Biochemist: The target is a Sel1 repeat family protein from Tamlana carrageenivorans, possibly just one domain of it: MIIKLINEKNETNTLSISCRVSLSAQEQNLNCSYNIQEALFYLKGSSSVEKNTKKAIQYLKPCVSVGNIEAKLLLGHIYVNNTDNSIVKKGFKLIKEAAKEGNSLAAQKLGVLYKYGTGCNLNYQKAIKWFKKS

The starting design is a 93-residue minibinder: MSRALRELLDEARRRYSDPEIHAEADNLERQEERLAPADAELSRRFAREADAIIREFRRRYGGGPTAAEMLRALQLISASLARQLLEPFFRQQ

A model of the two together, with the target as the first chain:
Amino acid sequence: MIIKLINEKNETNTLSISCRVSLSAQEQNLNCSYNIQEALFYLKGSSSVEKNTKKAIQYLKPCVSVGNIEAKLLLGHIYVNNTDNSIVKKGFKLIKEAAKEGNSLAAQKLGVLYKYGTGCNLNYQKAIKWFKKS
Amino acid sequence: MSRALRELLDEARRRYSDPEIHAEADNLERQEERLAPADAELSRRFAREADAIIREFRRRYGGGPTAAEMLRALQLISASLARQLLEPFFRQQ
Repeated sequence: MIIKLINEKNETNTLSISCRVSLSAQEQNLNCSYNIQEALFYLKGSSSVEKNTKKAIQYLKPCVSVGNIEAKLLLGHIYVNNTDNSIVKKGFKLIKEAAKEGNSLAAQKLGVLYKYGTGCNLNYQKAIKWFKKS
Repeated sequence: MSRALRELLDEARRRYSDPEIHAEADNLERQEERLAPADAELSRRFAREADAIIREFRRRYGGGPTAAEMLRALQLISASLARQLLEPFFRQQ
């Protein structure tokens, strides 16, 4: 990961290259790394802070709306564990988007979703395909 | 917190008046303080990756990074922390 990020800086000039390549105003105004850190904190809870899935979703939704891959994976994870099938299908879609965008954890999760038919029709061949990409 | 990261955060707050740089430095310090007692192994792994990022940053911009270069270095370290928190979360699920 570090080598890839540094190489992209070298190939395109600097760490600030995403600002020069035309980041949206929304992306410039959001610190999605911070939001993901807060969401994970509330999903796990601690001895001093109770788990709070609603707060985690609140931190994740703005980052999903601006296309953040890790936020799509994490919100998708929350949604596929819902009892409402329509929400489960939304979660499947988010995880599939993150996997198509190259996220290895999302590819692994998508393989599991196809293996059990979670939010989709069960499909062992697609499961194997996505596990290989993870 | 690694010595290299502490020095970077102190420099960021001391040498730059930009509010976004101060916010990123404060956020990273807060998250590291929260991480160290909760998961010592992950804290050490994060410290190693942060040190590698800082070493490359210092090599490339050693004499005087611009505010934009400093901000992006802090953002890269924050993204590293987010990814490292994310991976074990899914292993435990």

Where do they meet?

Structural biologist: Binder helix 2 faces the target's polar Asn31, Tyr34, Gln37 and Glu38. Helix 4 crosses Gln37 and reaches a hydrophobic patch around target Leu40, Leu73 and Leu74, beside His77. Every structure and outcome here is computed, not measured. Each step is compared with the parent, the best design so far.

Biochemist: Binder Glu24, in helix 2, hydrogen-bonds to target Asn31. With E24Y, would the complex be more or less stable?

Structural biologist: More stable, by prediction, so this becomes the parent. The ring rests against Asn31, probably burying more surface, and the binder resettles, its Ser78 gaining a hydrogen bond to target Ser33.

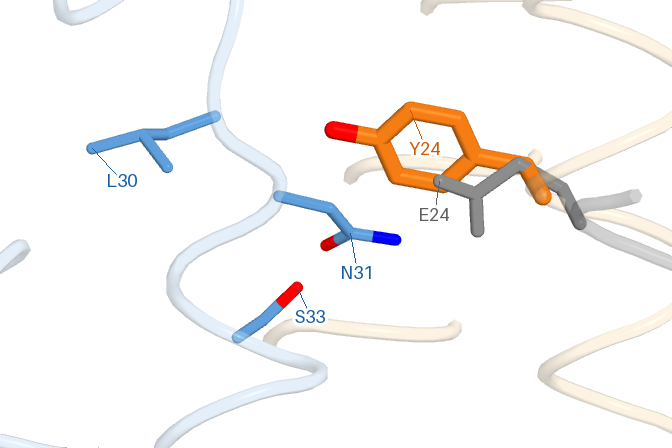
E24Y near target Leu30, Asn31 and Ser33, with the old side chain gray, the new one orange and target residues blue. Throughout, dashed lines are the polar contacts of just the one model drawn; only those that persist from model to model count as bonds in the text.

Biochemist: Binder Arg34, also in helix 2, forms a salt bridge with target Glu38 and leans on Phe41; Leu71 makes no lasting contact. Would R34G with L71S bind any differently?

Structural biologist: Yes, far more weakly in the model. Neither new residue holds the target, and binder Arg30 takes over the bridge, evidently without compensating. Losing Arg34 is the likely cause, though L71S could contribute.

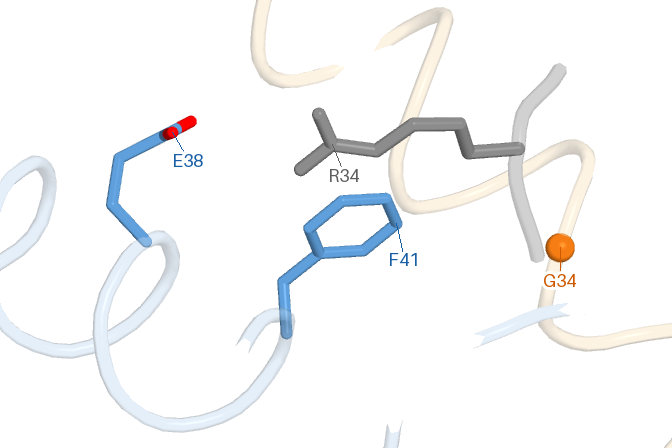
R34G with target Glu38 and Phe41.

Biochemist: Do Y24F and R34M, at the binder's contacts with Asn31 and with Glu38 and Phe41, cost us anything?

Structural biologist: Yes, much of the predicted binding. Phe24 still meets target Asn31, but Met34 only grazes Gln37 and Glu38. Methionine has length without charge, which suggests the salt bridge matters.

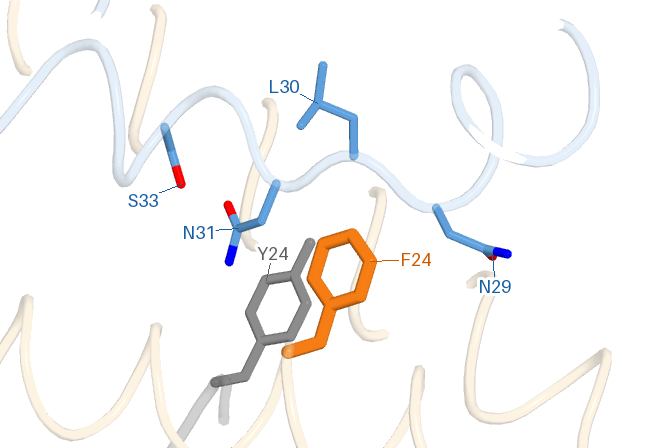
Y24F with target Asn29, Leu30, Asn31 and Ser33.

Biochemist: R34E reverses that bridging charge, and E49D alters a helix 3 residue away from the target. What is the expected affinity change?

Structural biologist: A large decrease. Binder Glu34 leaves target Glu38 and Phe41 and merely brushes Ser46, plausibly because the two acids repel.

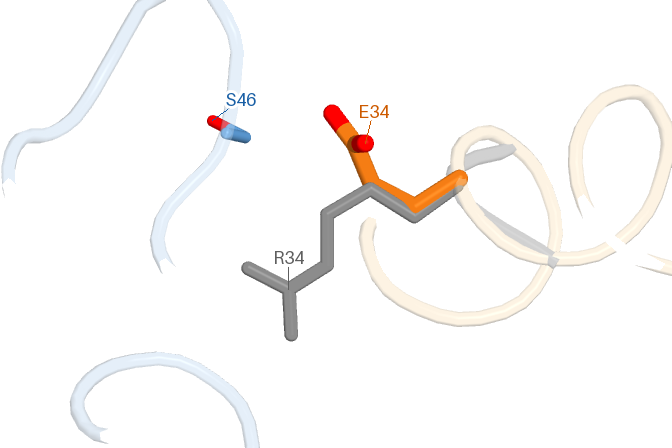
R34E near target Ser46, with the old binder laid onto the new pose.

Biochemist: Binder Leu81, in helix 4, lies against target Gln37; Glu56, in helix 3, has no partner there. Is E56G with L81E enhancing, neutral or detrimental?

Structural biologist: Severely detrimental, as predicted. No reliable arrangement of the complex emerges, so contacts can't explain it. Burying a charge could hurt, as could glycine in a helix.

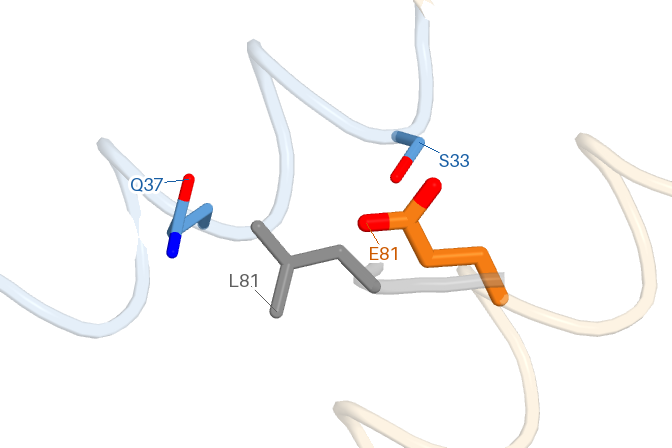
L81E with target Ser33 and Gln37.

Biochemist: Binder Ala82, in helix 4, nestles against target Ser33 and Ile36, while Tyr61 in helix 3 is off the interface. Would Y61H with A82S make the complex more or less stable?

Structural biologist: More stable in the prediction, and both changes carry forward. Ser82 keeps that fit and hydrogen-bonds to the target's Ser33 backbone and to Gln37. A small hydroxyl seems to suit this spot, though His61, which contacts nothing, may share the credit.

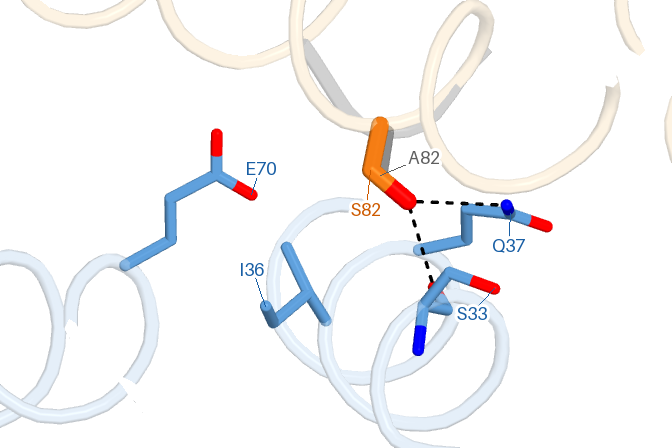
A82S with target Ser33, Ile36, Gln37 and Glu70.

Biochemist: Binder Pro37 in helix 2 and Pro88 in helix 4 make no regular target contact. Would P37A with P88A alter binding?

Structural biologist: Yes, it is predicted to strengthen, giving a new parent. Neither alanine engages the target, but the binder shifts and its Gln93 again reaches target His77. Proline disrupts helical hydrogen bonding, so steadier helices may be the reason.

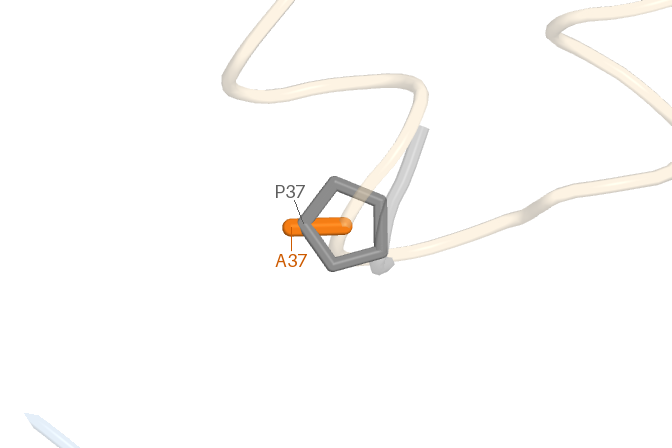
P37A, with the old binder laid onto the new pose and no target residue close enough to draw.

Biochemist: Binder Ala79, in helix 4, just skims target Ser33. Does A79V cost anything?

Structural biologist: No, computed binding holds, and the parent stays. Valine only skims Ser33 too, so its extra bulk apparently finds nothing to fill.

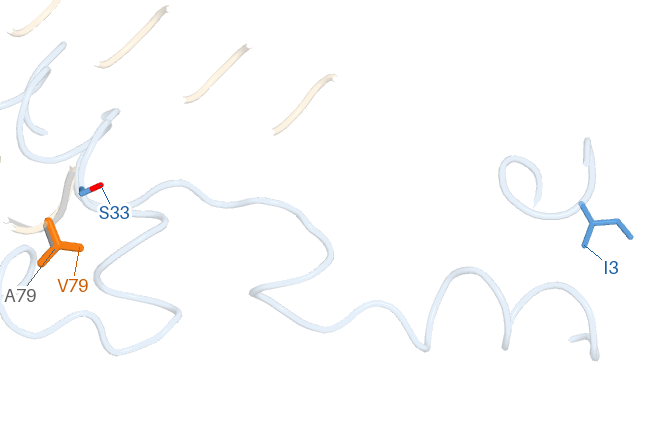
A79V with target Ile3 and Ser33.

Biochemist: Binder Gln31, in helix 2, touches target Tyr34 and Gln37 and hydrogen-bonds to Glu38. What affinity change is expected from Q31G?

Structural biologist: A decrease. Glycine hardly reaches Gln37, and binder Arg34 loses its salt bridge. The glutamine probably helps hold helix 2 in place against Glu38.

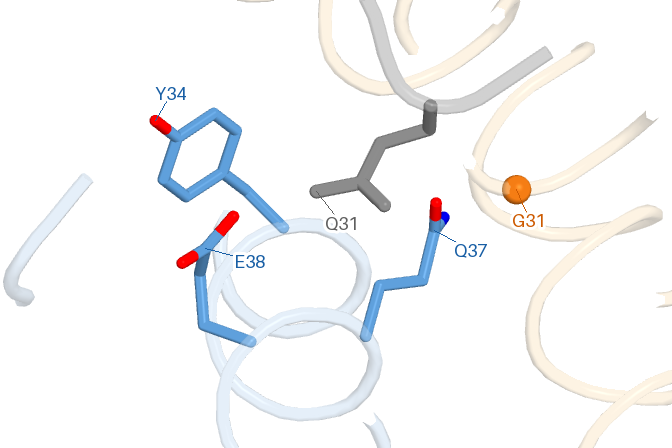
Q31G with target Tyr34, Gln37 and Glu38.

Biochemist: Binder Phe89, in helix 4, sits among target Leu40, Leu43, Leu74 and His77; Arg59 in helix 3 is uninvolved. How would you classify R59F with F89I?

Structural biologist: Strongly detrimental in the model. Ile89 keeps Leu40 and Leu43 and adds Lys44, but loses Leu74 and His77. It seems too short to span the patch, although Phe59, still off the interface, could also matter.

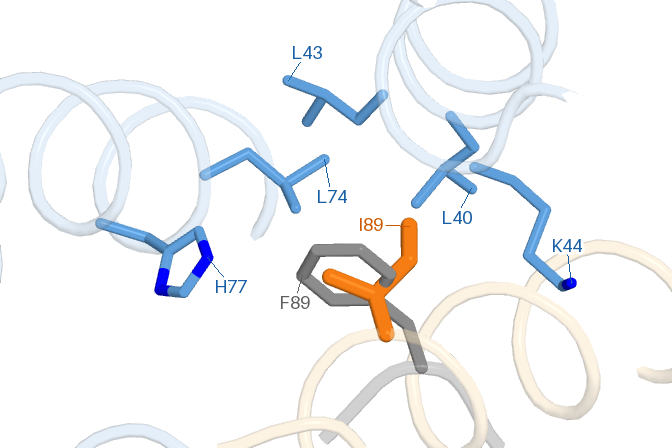
F89I with target Leu40, Leu43, Lys44, Leu74 and His77.

Biochemist: Q31G again removes the side chain facing target Tyr34, Gln37 and Glu38, now with L76R in helix 4, where this parent's leucine has no stable contact. More or less stable?

Structural biologist: Less stable, the prediction says. Arg76 finds no partner, and the binder's Arg34 bridge disappears again. That resembles Q31G alone, so the glycine probably accounts for it.

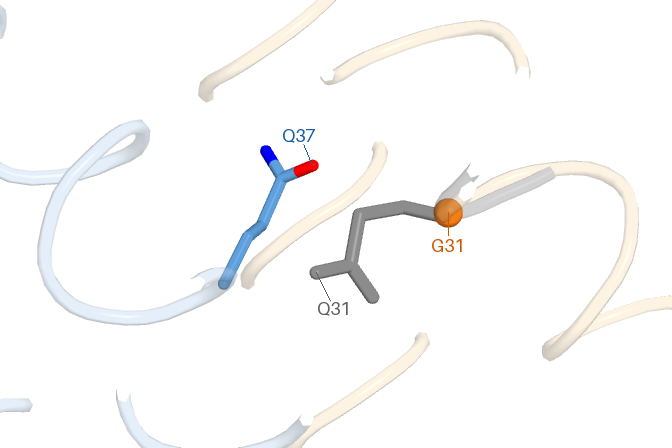
Q31G near target Gln37, with the old binder laid onto the new pose.

Biochemist: Would A79Y, beside target Ser33, and F89Y, amid the leucines and His77, change binding?

Structural biologist: Essentially no, as modelled, so neither is kept. Tyr79 reaches target Val21 and hydrogen-bonds to Glu70. Tyr89 retains the phenylalanine's contacts, adding Lys44 and a hydrogen bond to His77. An aromatic ring appears to preserve the fit, and the new bonds may only repay the cost of shedding water.

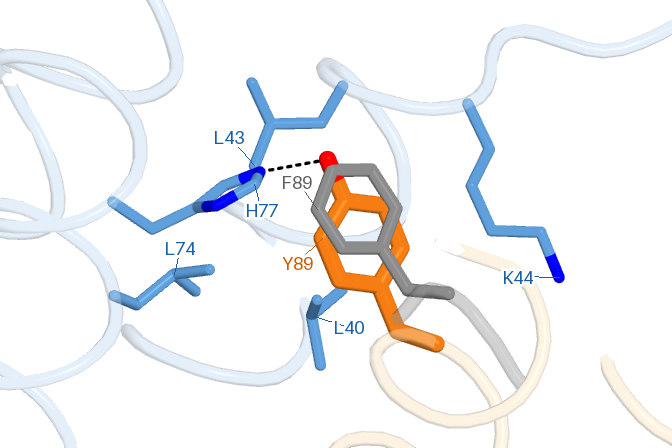
F89Y with target Leu40, Leu43, Lys44, Leu74 and His77.

Biochemist: Neither Gln75 nor Leu76 of helix 4 holds the target consistently. Is there a price for Q75M with L76Y?

Structural biologist: None in predicted binding, and the parent remains. Tyr76 reaches target Leu5 while Met75 stays free; that contact seems too peripheral to count.

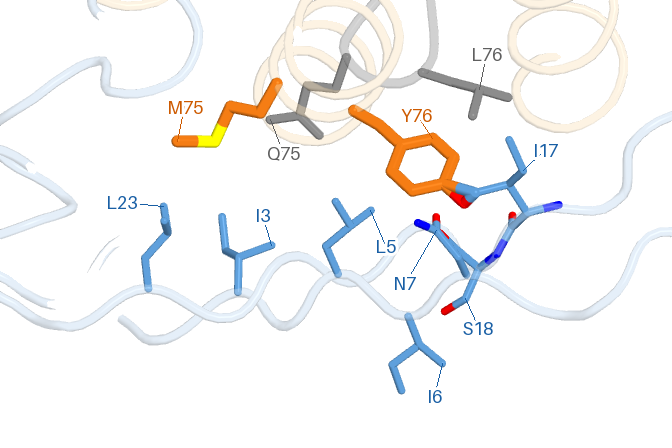
L76Y and Q75M near target residues including Ile3, Leu5 and Ile17.

Biochemist: Binder Phe90, in helix 4, covers target Leu73, Leu74, His77 and Leu105. What should F90Q do to affinity?

Structural biologist: A large decrease is expected. Glutamine hydrogen-bonds to His77, Gln108 and the Leu105 backbone, but abandons Leu73 and Leu74, and the binder's Arg34 bridge goes too. Polar bonds apparently can't replace that hydrophobic cover.

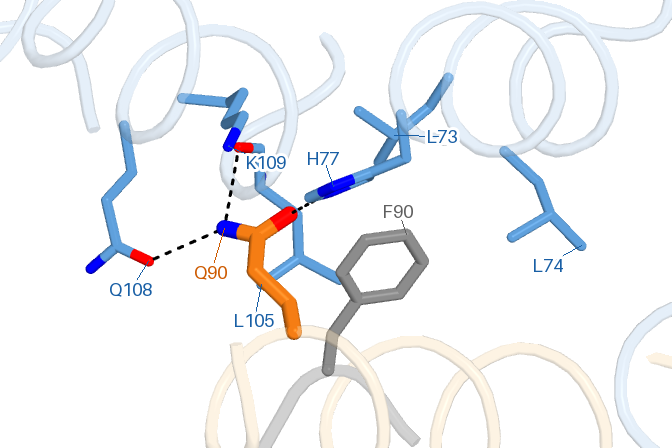
F90Q with target Leu73, Leu74, His77, Leu105, Gln108 and Lys109.

Biochemist: Binder Arg34 engages target Glu38 and Phe41, and Arg83 in helix 4 grazes Glu70. Is R34H with R83Q enhancing, neutral or detrimental?

Structural biologist: Heavily detrimental, by computation. His34 keeps Phe41 but not the bridge, and Gln83 loses touch. Histidine is shorter and mostly uncharged. Every Arg34 replacement so far came with another change, but together they point to a long, positive side chain.

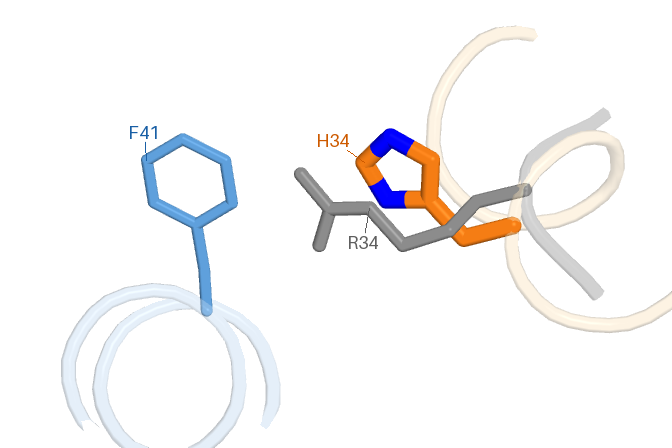
R34H near target Phe41, with the old binder laid onto the new pose.

Biochemist: Would L76H alone, at that unengaged binder leucine, stabilize or destabilize the complex?

Structural biologist: It is predicted to be about equally stable, and isn't kept. Histidine makes no lasting contact either, so the position looks permissive.

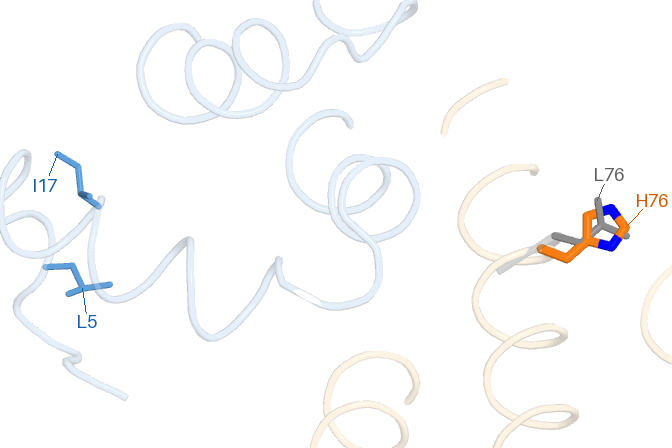
L76H near target Leu5 and Ile17.

Biochemist: Binder Gln31 meets target Tyr34, Gln37 and Glu38, and Ser78 in helix 4 hydrogen-bonds to Ser33 and Gln37. Would Q31Y with S78Q bind differently?

Structural biologist: Yes, much more weakly in the prediction. Tyr31 keeps those contacts and adds Phe41, but Gln78 loses the hydrogen bonds, and binder Leu81 comes off Gln37. Crowding at 78 is a plausible cause, though neither change is isolated.

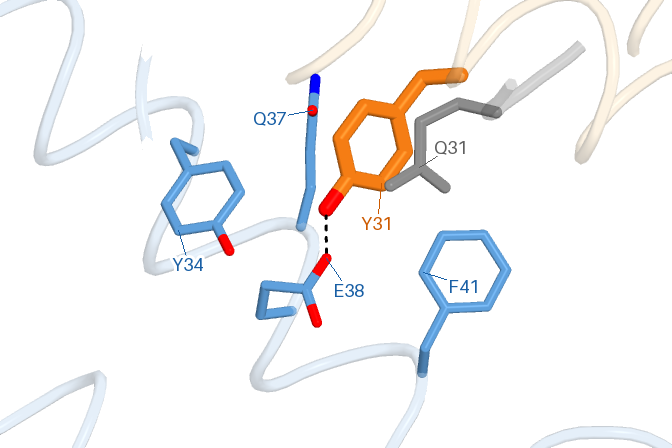
Q31Y with target Tyr34, Gln37, Glu38 and Phe41.

Biochemist: Do we lose anything with R59P, off the interface in helix 3, and F90E, at the ring covering the target's leucines and His77?

Structural biologist: Yes, modelled binding falls. Glu90 retains only target Leu105, again suggesting that this patch prefers a hydrophobic partner, and proline may strain the helix. The contacts don't explain why the loss is smaller than with F90Q.

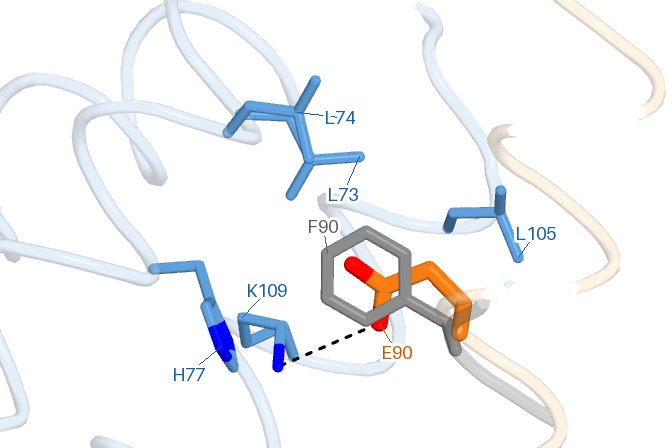
F90E with target Leu73, Leu74, His77, Leu105 and Lys109.

Biochemist: L81A shortens the binder leucine lying against target Gln37. What is the expected affinity change?

Structural biologist: A large decrease. Alanine scarcely reaches Gln37, and hydrogen bonds from binder Ser78 and Ser82 are lost. The leucine's bulk probably seats the helix so those bonds can form.

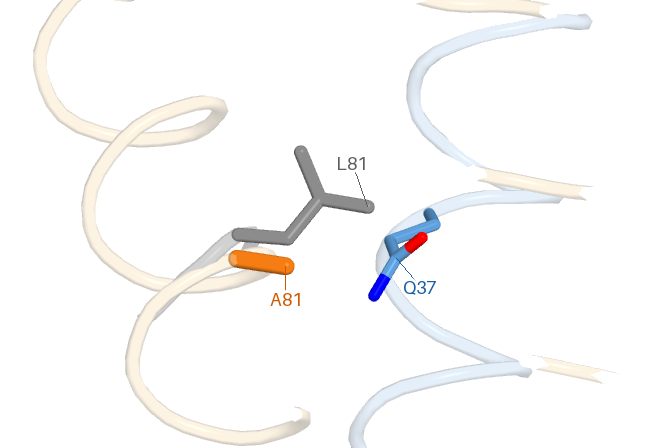
L81A with target Gln37.

Biochemist: Which design comes out best overall?

Structural biologist: The one carrying E24Y, P37A, Y61H, A82S and P88A. Its predicted binding is far better than the start's, and its interface is modelled with confidence: MSRALRELLDEARRRYSDPEIHAYADNLERQEERLAAADAELSRRFAREADAIIREFRRRHGGGPTAAEMLRALQLISASLSRQLLEAFFRQQ

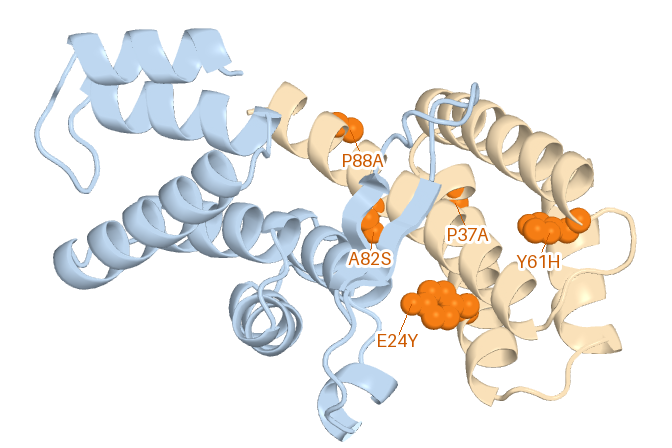
The whole final complex, with the target pale blue, the binder pale orange and side chains that differ from the start as orange spheres.

Biochemist: So what does this target want from a binder?

Structural biologist: On binder helix 2, the predictions favor Tyr24 against target Asn31, Gln31 beside Tyr34, Gln37 and Glu38, and Arg34 bridging to Glu38. On helix 4, they favor small hydroxyl side chains at 78 and 82, bonding to target Ser33 and Gln37, with a bulky leucine at 81. Aromatic rings at 89 and 90 cover the target's leucine patch and His77, alongside binder Leu86.

Binder positions 75, 76 and 79 appear tolerant but offered no gain. The predictions argue against prolines within the helices, glycine at 31, losing the positive charge at 34, shrinking 81 or 89, and making 90 polar.